An isoleucine flanked by two arginines marks the binding site on this target, a DUF86 domain-containing protein from a Leptospiraceae bacterium. The binder is a 93-residue minibinder. Every structure and outcome below comes from computational prediction, with nothing measured.

Target: MKGNPSDKLRIEHALGAISEIESFVSGKDYEAYNSDSMLKSACMHQLAIIGDAFANINKKTKEEYSSVDWKGFIGLRIRVVHVYFDIDYRLVWEIIQNELPELKNQLLEIYNSYLV

Starting binder: QKILDYFLRKKKKKYKKSEEDEELEKINKKIVKKIKKALKSNKDFSPEELEKMLKQLFKIYDQQPPNEELYELIDEVLNLLIDKEEEESDENQ

Structure prediction before any mutation:
Amino acid sequence: MKGNPSDKLRIEHALGAISEIESFVSGKDYEAYNSDSMLKSACMHQLAIIGDAFANINKKTKEEYSSVDWKGFIGLRIRVVHVYFDIDYRLVWEIIQNELPELKNQLLEIYNSYLV
Amino acid sequence: QKILDYFLRKKKKKYKKSEEDEELEKINKKIVKKIKKALKSNKDFSPEELEKMLKQLFKIYDQQPPNEELYELIDEVLNLLIDKEEEESDENQ
Repeated sequence: MKGNPSDKLRIEHALGAISEIESFVSGKDYEAYNSDSMLKSACMHQLAIIGDAFANINKKTKEEYSSVDWKGFIGLRIRVVHVYFDIDYRLVWEIIQNELPELKNQLLEIYNSYLV
Repeated sequence: QKILDYFLRKKKKKYKKSEEDEELEKINKKIVKKIKKALKSNKDFSPEELEKMLKQLFKIYDQQPPNEELYELIDEVLNLLIDKEEEESDENQ
């Protein structure tokens, strides 16, 4: 079966999580982020939502869009949910700032492939 | 690749050996050996078992200098987790 019909929903959930993170960090620098434990927790929760969505994406979709770092975000989910006191928040901030914009564009490409 | 490198990238940390550090190293070596042995068995691991292995490996990785062998082991377990989650996702559609 070409593509899992549920993959569209999972991409929507991941895009929603990116949008939430963008809203949460809008206008903030690292110091504002790092000093706000509620903000850090909210961002980590949304990153875990992305990883959970990716864990459920069909293998064929992952193979077709192999430039997406599916494995990396799945692994990040495990780390942010279960190893909170060892988290390097500077690195999390860098992922949010440097990697999420590219991921968003990649996911929009997949999402648009469903709008036919 | 990118994301895995981000959270597995070693912070600069001066090696400092203490009695507690040596004991922790011994414990961690036993855990890694146990995980490697389990992976060589033909056991069909659940997602929960693989996640537990990953949590242990992430913790060990953070407690010592960069270790390429350990990075590769984390990558192997993560691949197994992905394969298993994909199997279960297909069953639940």

The binder's first helix lies against target Leu76 and Ile95, its third against target Ile78 and Arg79, and its fourth against target Lys71. Each candidate is compared with the incumbent, the best design so far. Residues belong to the binder unless marked as the target's.

## Candidate 1

Lys55 to Thr changes a third-helix residue that packs against and hydrogen-bonds to target His82. The mutation is predicted to be beneficial, giving a new incumbent. Thr keeps the packing without the hydrogen bond, and some contacts elsewhere disappear, so the gain has no obvious explanation.

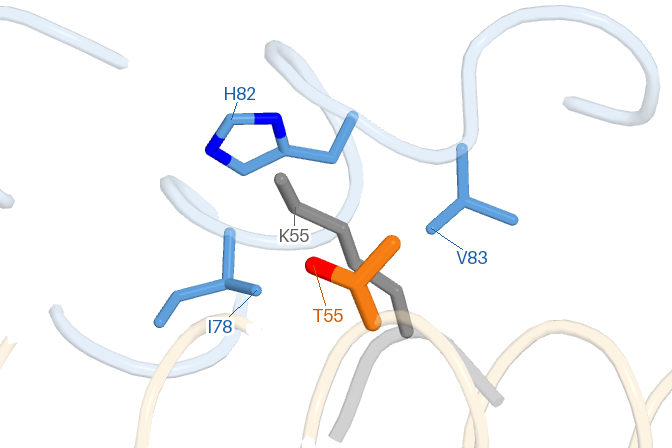
Lys55 to Thr near target Ile78, His82 and Val83, with the old side chain gray, the new one orange and target residues blue. These views use one predicted model apiece and draw its polar contacts as dashes; some don't hold up in repeat predictions, and the text doesn't count them.

## Candidate 2

This candidate combines Phe58 to Tyr, Ile82 to Thr and Glu86 to Asp. Phe58 rests on target Ile78, Arg79 and Val83, Ile82 on target Lys71 and Ile74, and Glu86 on target Lys59 while pairing with target Lys62.

The set is predicted to be beneficial and carries forward. Tyr58 keeps its packing and hydrogen-bonds to the backbone of target Gly75. Thr82's backbone bonds to target Lys62, and Asp86 bonds to the backbone of target Lys59. These bonds may help, but no single mutation can be credited.

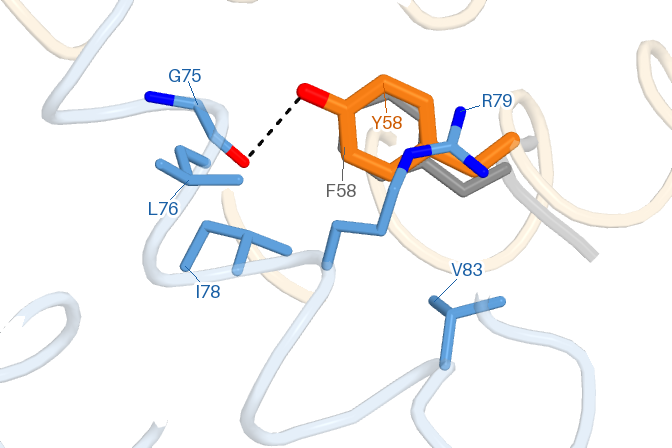
Phe58 to Tyr with target Gly75, Ile78, Arg79 and Val83.

## Candidate 3

Glu51 to Asp and Asp62 to His alter the third helix's salt bridges to target Arg77 and Arg79, respectively. The prediction is strongly deleterious. The binder cannot be placed with confidence, perhaps because Asp has less reach and His lacks the negative charge.

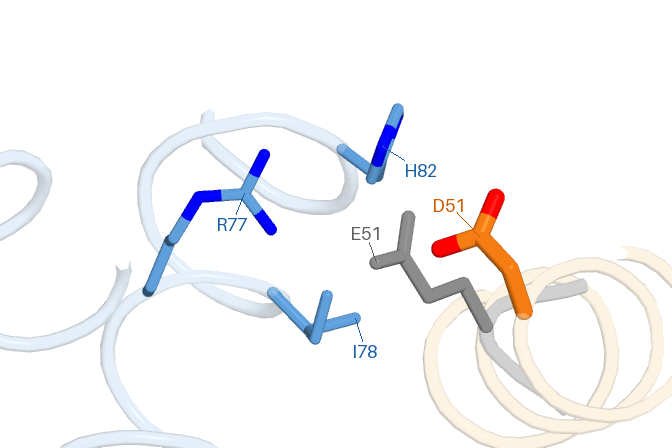
Glu51 to Asp, overlaid on the incumbent's pose, near target Arg77, Ile78 and His82.

## Candidate 4

Tyr6 to Asn replaces a ring that lies on target Glu94, Ile95 and Glu99 and hydrogen-bonds to the last. This is predicted to be deleterious. Asn only grazes target Leu91 and is probably too short to cover the same surface.

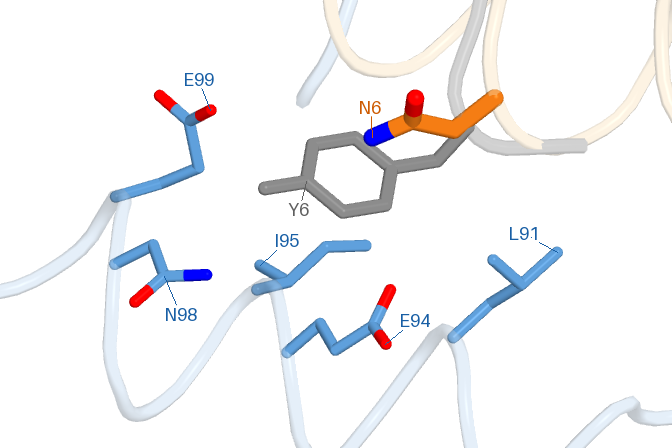
Tyr6 to Asn with target Leu91, Glu94, Ile95 and Glu99.

## Candidate 5

Lys84 to Ala trims a fourth-helix residue that only brushes target Ala55 and Asn56. The predicted effect is neutral, and the incumbent stays. Ala makes no lasting contact, suggesting that Lys contributes little.

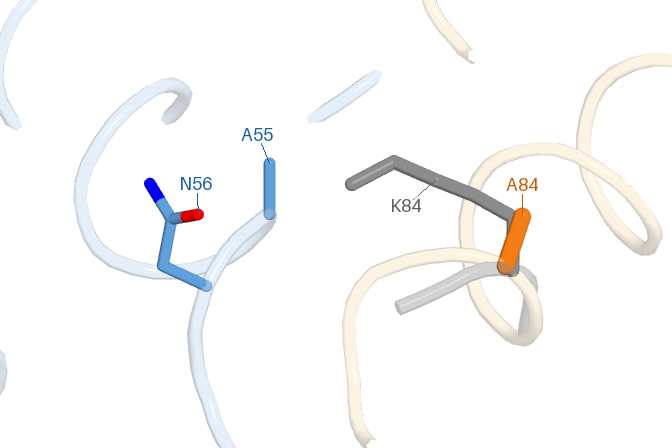
Lys84 to Ala beside target Ala55 and Asn56.

## Candidate 6

The first helix takes Ile3 to Val, Leu4 to His and Phe7 to Val. Ile3 sits against target Gly72, Phe73, Leu76, Ile95 and Glu99, while Leu4 skims target Gly72. Phe7 spans target Leu76, Arg79, Ile87, Leu91 and Ile95.

Together they are predicted to be deleterious. Val3 keeps its partners and His4 stays peripheral, but Val7 reaches only target Leu76 and Arg79. Reduced hydrophobic bulk may be responsible, though the effects cannot be separated.

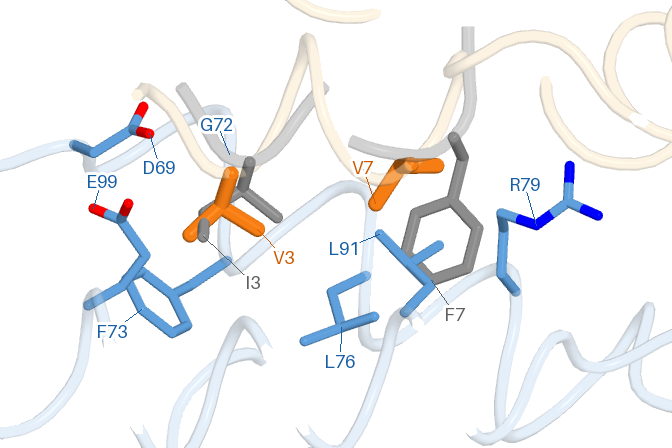
Ile3 to Val and Phe7 to Val with target Phe73, Leu76, Arg79 and Leu91.

## Candidate 7

Tyr58 to Leu removes the ring that covers target Ile78 and bonds to target Gly75, while Asp83 to Gln changes a neighbor of target Lys59. The pair is predicted to be deleterious. Leu keeps target Arg79 and Val83 but loses the ring's other contacts, and Gln finds no stable partner. Either loss could matter.

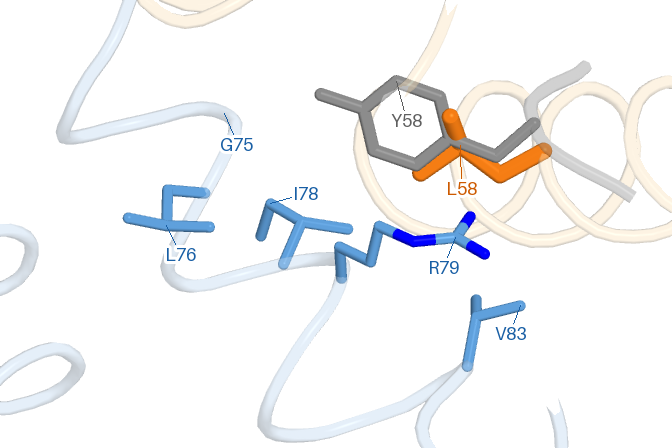
Tyr58 to Leu with target Gly75, Ile78, Arg79 and Val83.

## Candidate 8

Lys2 to Leu changes a residue bonded to target Asp69 and Glu99, and Phe7 to Leu changes the ring on the hydrophobic patch around target Leu91. The prediction is neutral, so neither is kept. Leu2 hardly contacts the target, and Leu7 holds only target Leu76 and Arg79. A new salt bridge from Arg9 to target Glu94 may compensate.

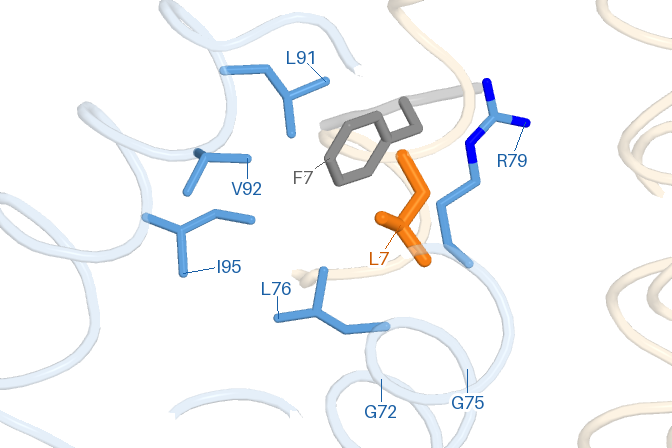
Phe7 to Leu with target Leu76, Arg79, Leu91 and Ile95.

## Candidate 9

Lys2 to Leu, at the contact with target Asp69 and Glu99, now accompanies Thr82 to Asp, where Thr touches target Lys62 and Ile74. This too is predicted to be neutral, leaving the incumbent in place. Asp keeps those contacts and forms a salt bridge with target Lys62. That could offset the lost Lys2 bonds, or both changes may matter little.

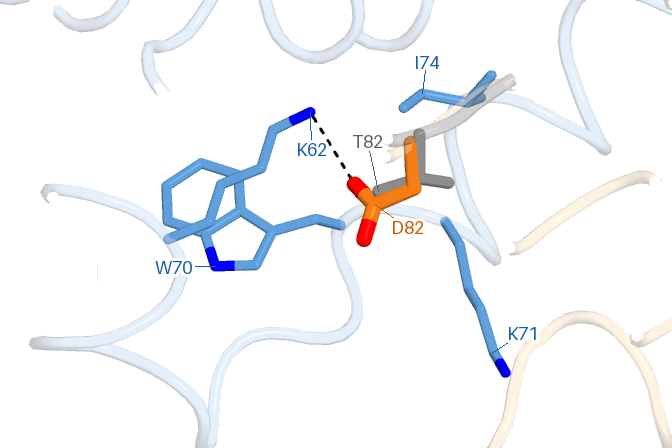
Thr82 to Asp with target Lys62, Lys71 and Ile74.

## Candidate 10

Phe7 to Gln alters the hydrophobic contact with target Leu91 and Ile95, while Asp83 to Glu and Asp86 to Glu lengthen acids touching target Lys59. A strongly deleterious effect is predicted. Gln bonds to the backbone of target Gly72 but leaves target Ile87, Leu91 and Ile95. Glu83 loses contact, whereas Glu86 retains it. A polar group on a greasy patch is a plausible, unproven cause.

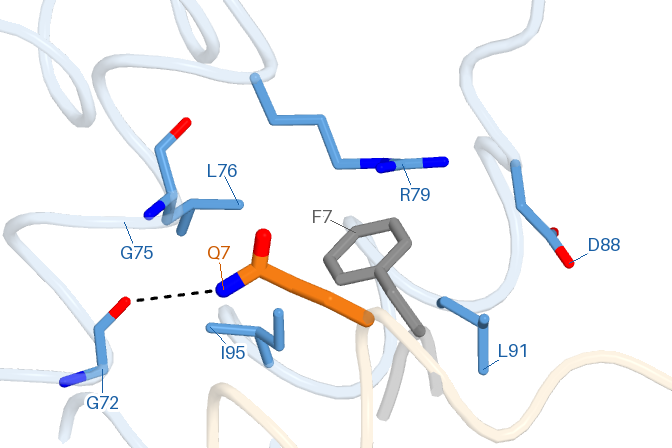
Phe7 to Gln with target Gly72, Leu76, Leu91 and Ile95.

## Candidate 11

Leu78 to His replaces a residue lying on target Lys71 and Gly75, and Glu85 to Met replaces one that skims target Ala55 and Lys62. The combination is predicted to be strongly deleterious. Met gains packing on target Ala55 and Ile74. His bonds to the backbone of target Lys71 but leaves target Gly75, and the backbone-mediated bonds at Tyr58 and Thr82 vanish. A polar ring may fit poorly so close to the target helix, though Met could share the blame.

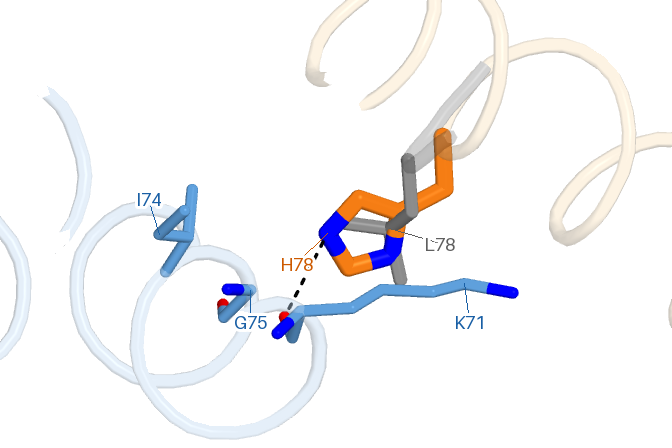
Leu78 to His with target Lys71, Ile74 and Gly75.

## Candidate 12

Tyr6 to Lys and Phe7 to Leu replace both rings over target Ile95, while Thr82 to Val changes a contact with target Lys62 and Ile74. The predicted result is deleterious. Lys6 pairs with target Glu99, but neither it nor Leu7 reaches target Ile95, and Val82 trades target Ile74 for target Lys71. Since Leu7 is tolerated in candidate 8, the other mutations or their combination seem likelier causes.

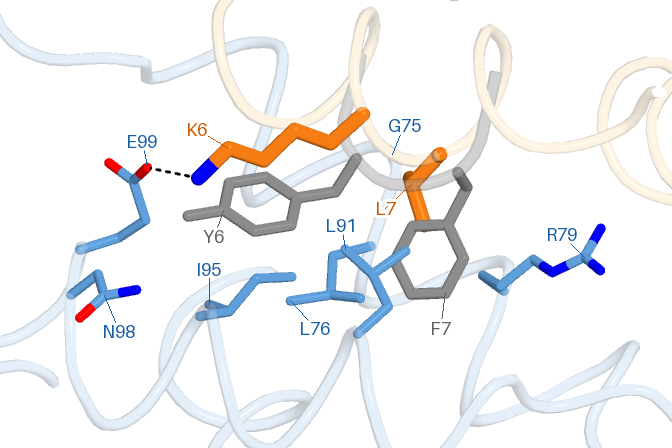
Tyr6 to Lys and Phe7 to Leu with target Leu76, Leu91, Ile95 and Glu99.

## Candidate 13

Lys11 to Gly and Leu80 to Lys change residues with no persistent target contact. They are predicted to be beneficial, and this candidate becomes the incumbent. Gly11 just grazes target Leu91, Lys80 stays clear of the target, and Lys2 loses its bonds to target Asp69 and Glu99. The contacts do not explain the gain.

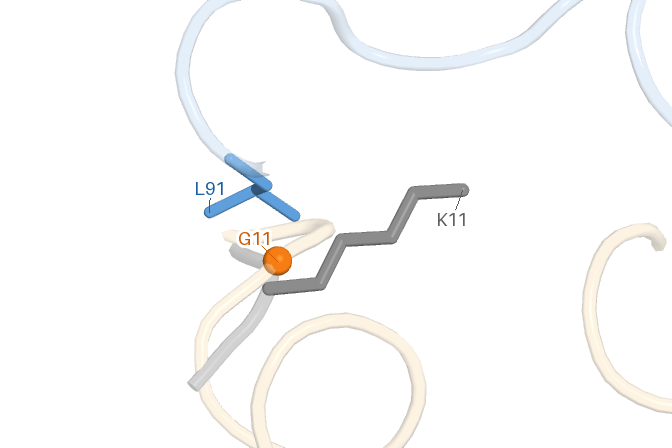
Lys11 to Gly near target Leu91.

## Candidate 14

Thr55 to Ile changes the residue resting on target His82. It is predicted to be neutral and is not adopted. Ile also reaches target Val83, so either β-branched side chain appears to fit.

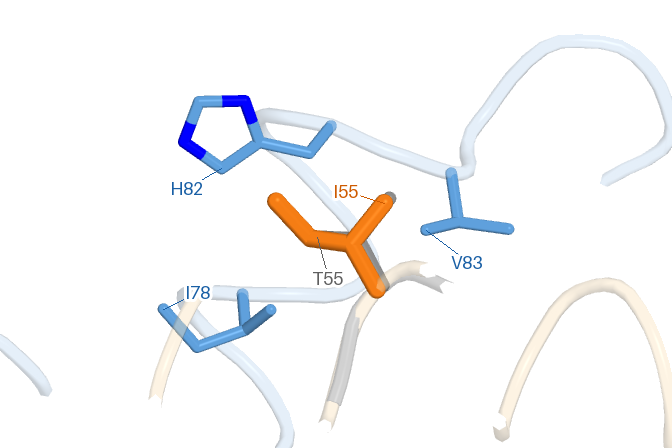
Thr55 to Ile with target Ile78, His82 and Val83.

## Candidate 15

Glu51 to Gln neutralizes the acid that pairs with target Arg77 and packs on target Ile78. This mutation alone is predicted to be strongly deleterious. Gln keeps the packing but loses the salt bridge. Their shapes are so similar that charge is the likely reason.

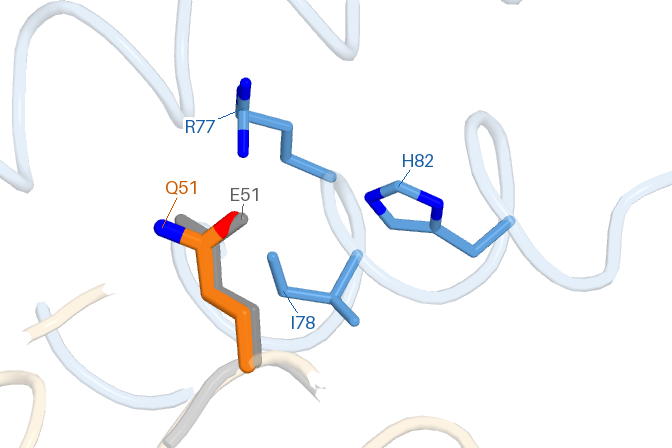
Glu51 to Gln with target Arg77, Ile78 and His82.

## Candidate 16

Leu4 to Asp puts a charge on a residue that only brushes target Gly72. The prediction is strongly deleterious. Asp forms a salt bridge with target Arg79, but the binder shifts, separating Tyr58 from the backbone of target Gly75 and Lys10 from target Glu94. The new pairing may pull the binder out of register.

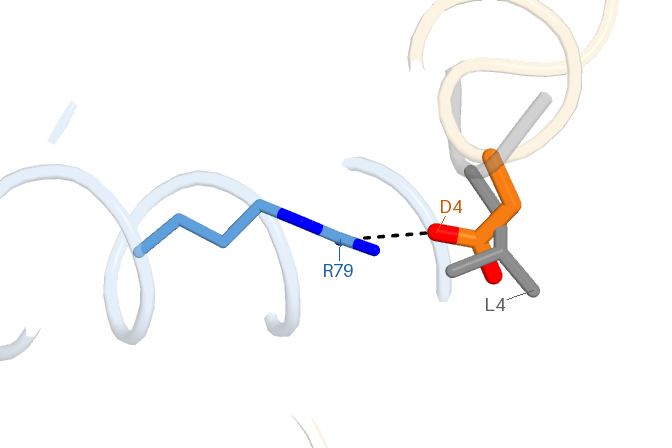
Leu4 to Asp with target Arg79.

## What the predictions favor

The best design is candidate 13, predicted to be a large improvement on the start. It carries Lys11 to Gly, Lys55 to Thr, Phe58 to Tyr, Leu80 to Lys, Ile82 to Thr and Glu86 to Asp.

Final binder: QKILDYFLRKGKKKYKKSEEDEELEKINKKIVKKIKKALKSNKDFSPEELEKMLTQLYKIYDQQPPNEELYELIDEVLNKLTDKEDEESDENQ

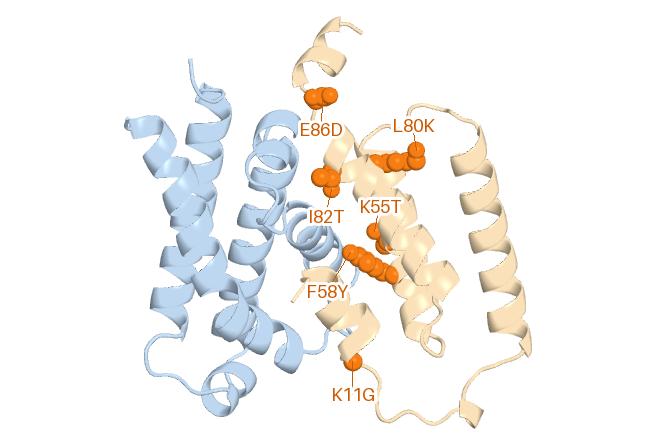
The final complex, with the target pale blue, the binder pale orange and side chains that differ from the start as orange spheres.

The predictions favor acids facing the target's arginines: Glu51 for target Arg77 and, less conclusively, Asp62 for target Arg79. Between them, Tyr58 covers target Ile78 and bonds to the target backbone, while Thr or Ile at 55 suits target His82.

On the first helix, they favor Tyr6 over target Ile95 and Glu99, with hydrophobic side chains at 3 and 7 against target Leu76. On the fourth, Leu78 lies against target Gly75, and position 82 appears to accept Thr or Asp beside target Lys62. Lys2 and Lys84 look dispensable.

Avoid neutralizing Glu51, shrinking Tyr6 or placing Asp at 4. Polar replacements at 7 and 78 also look risky, though they appear only alongside other mutations. In these models, a new salt bridge or hydrogen bond seldom repays the loss of established packing.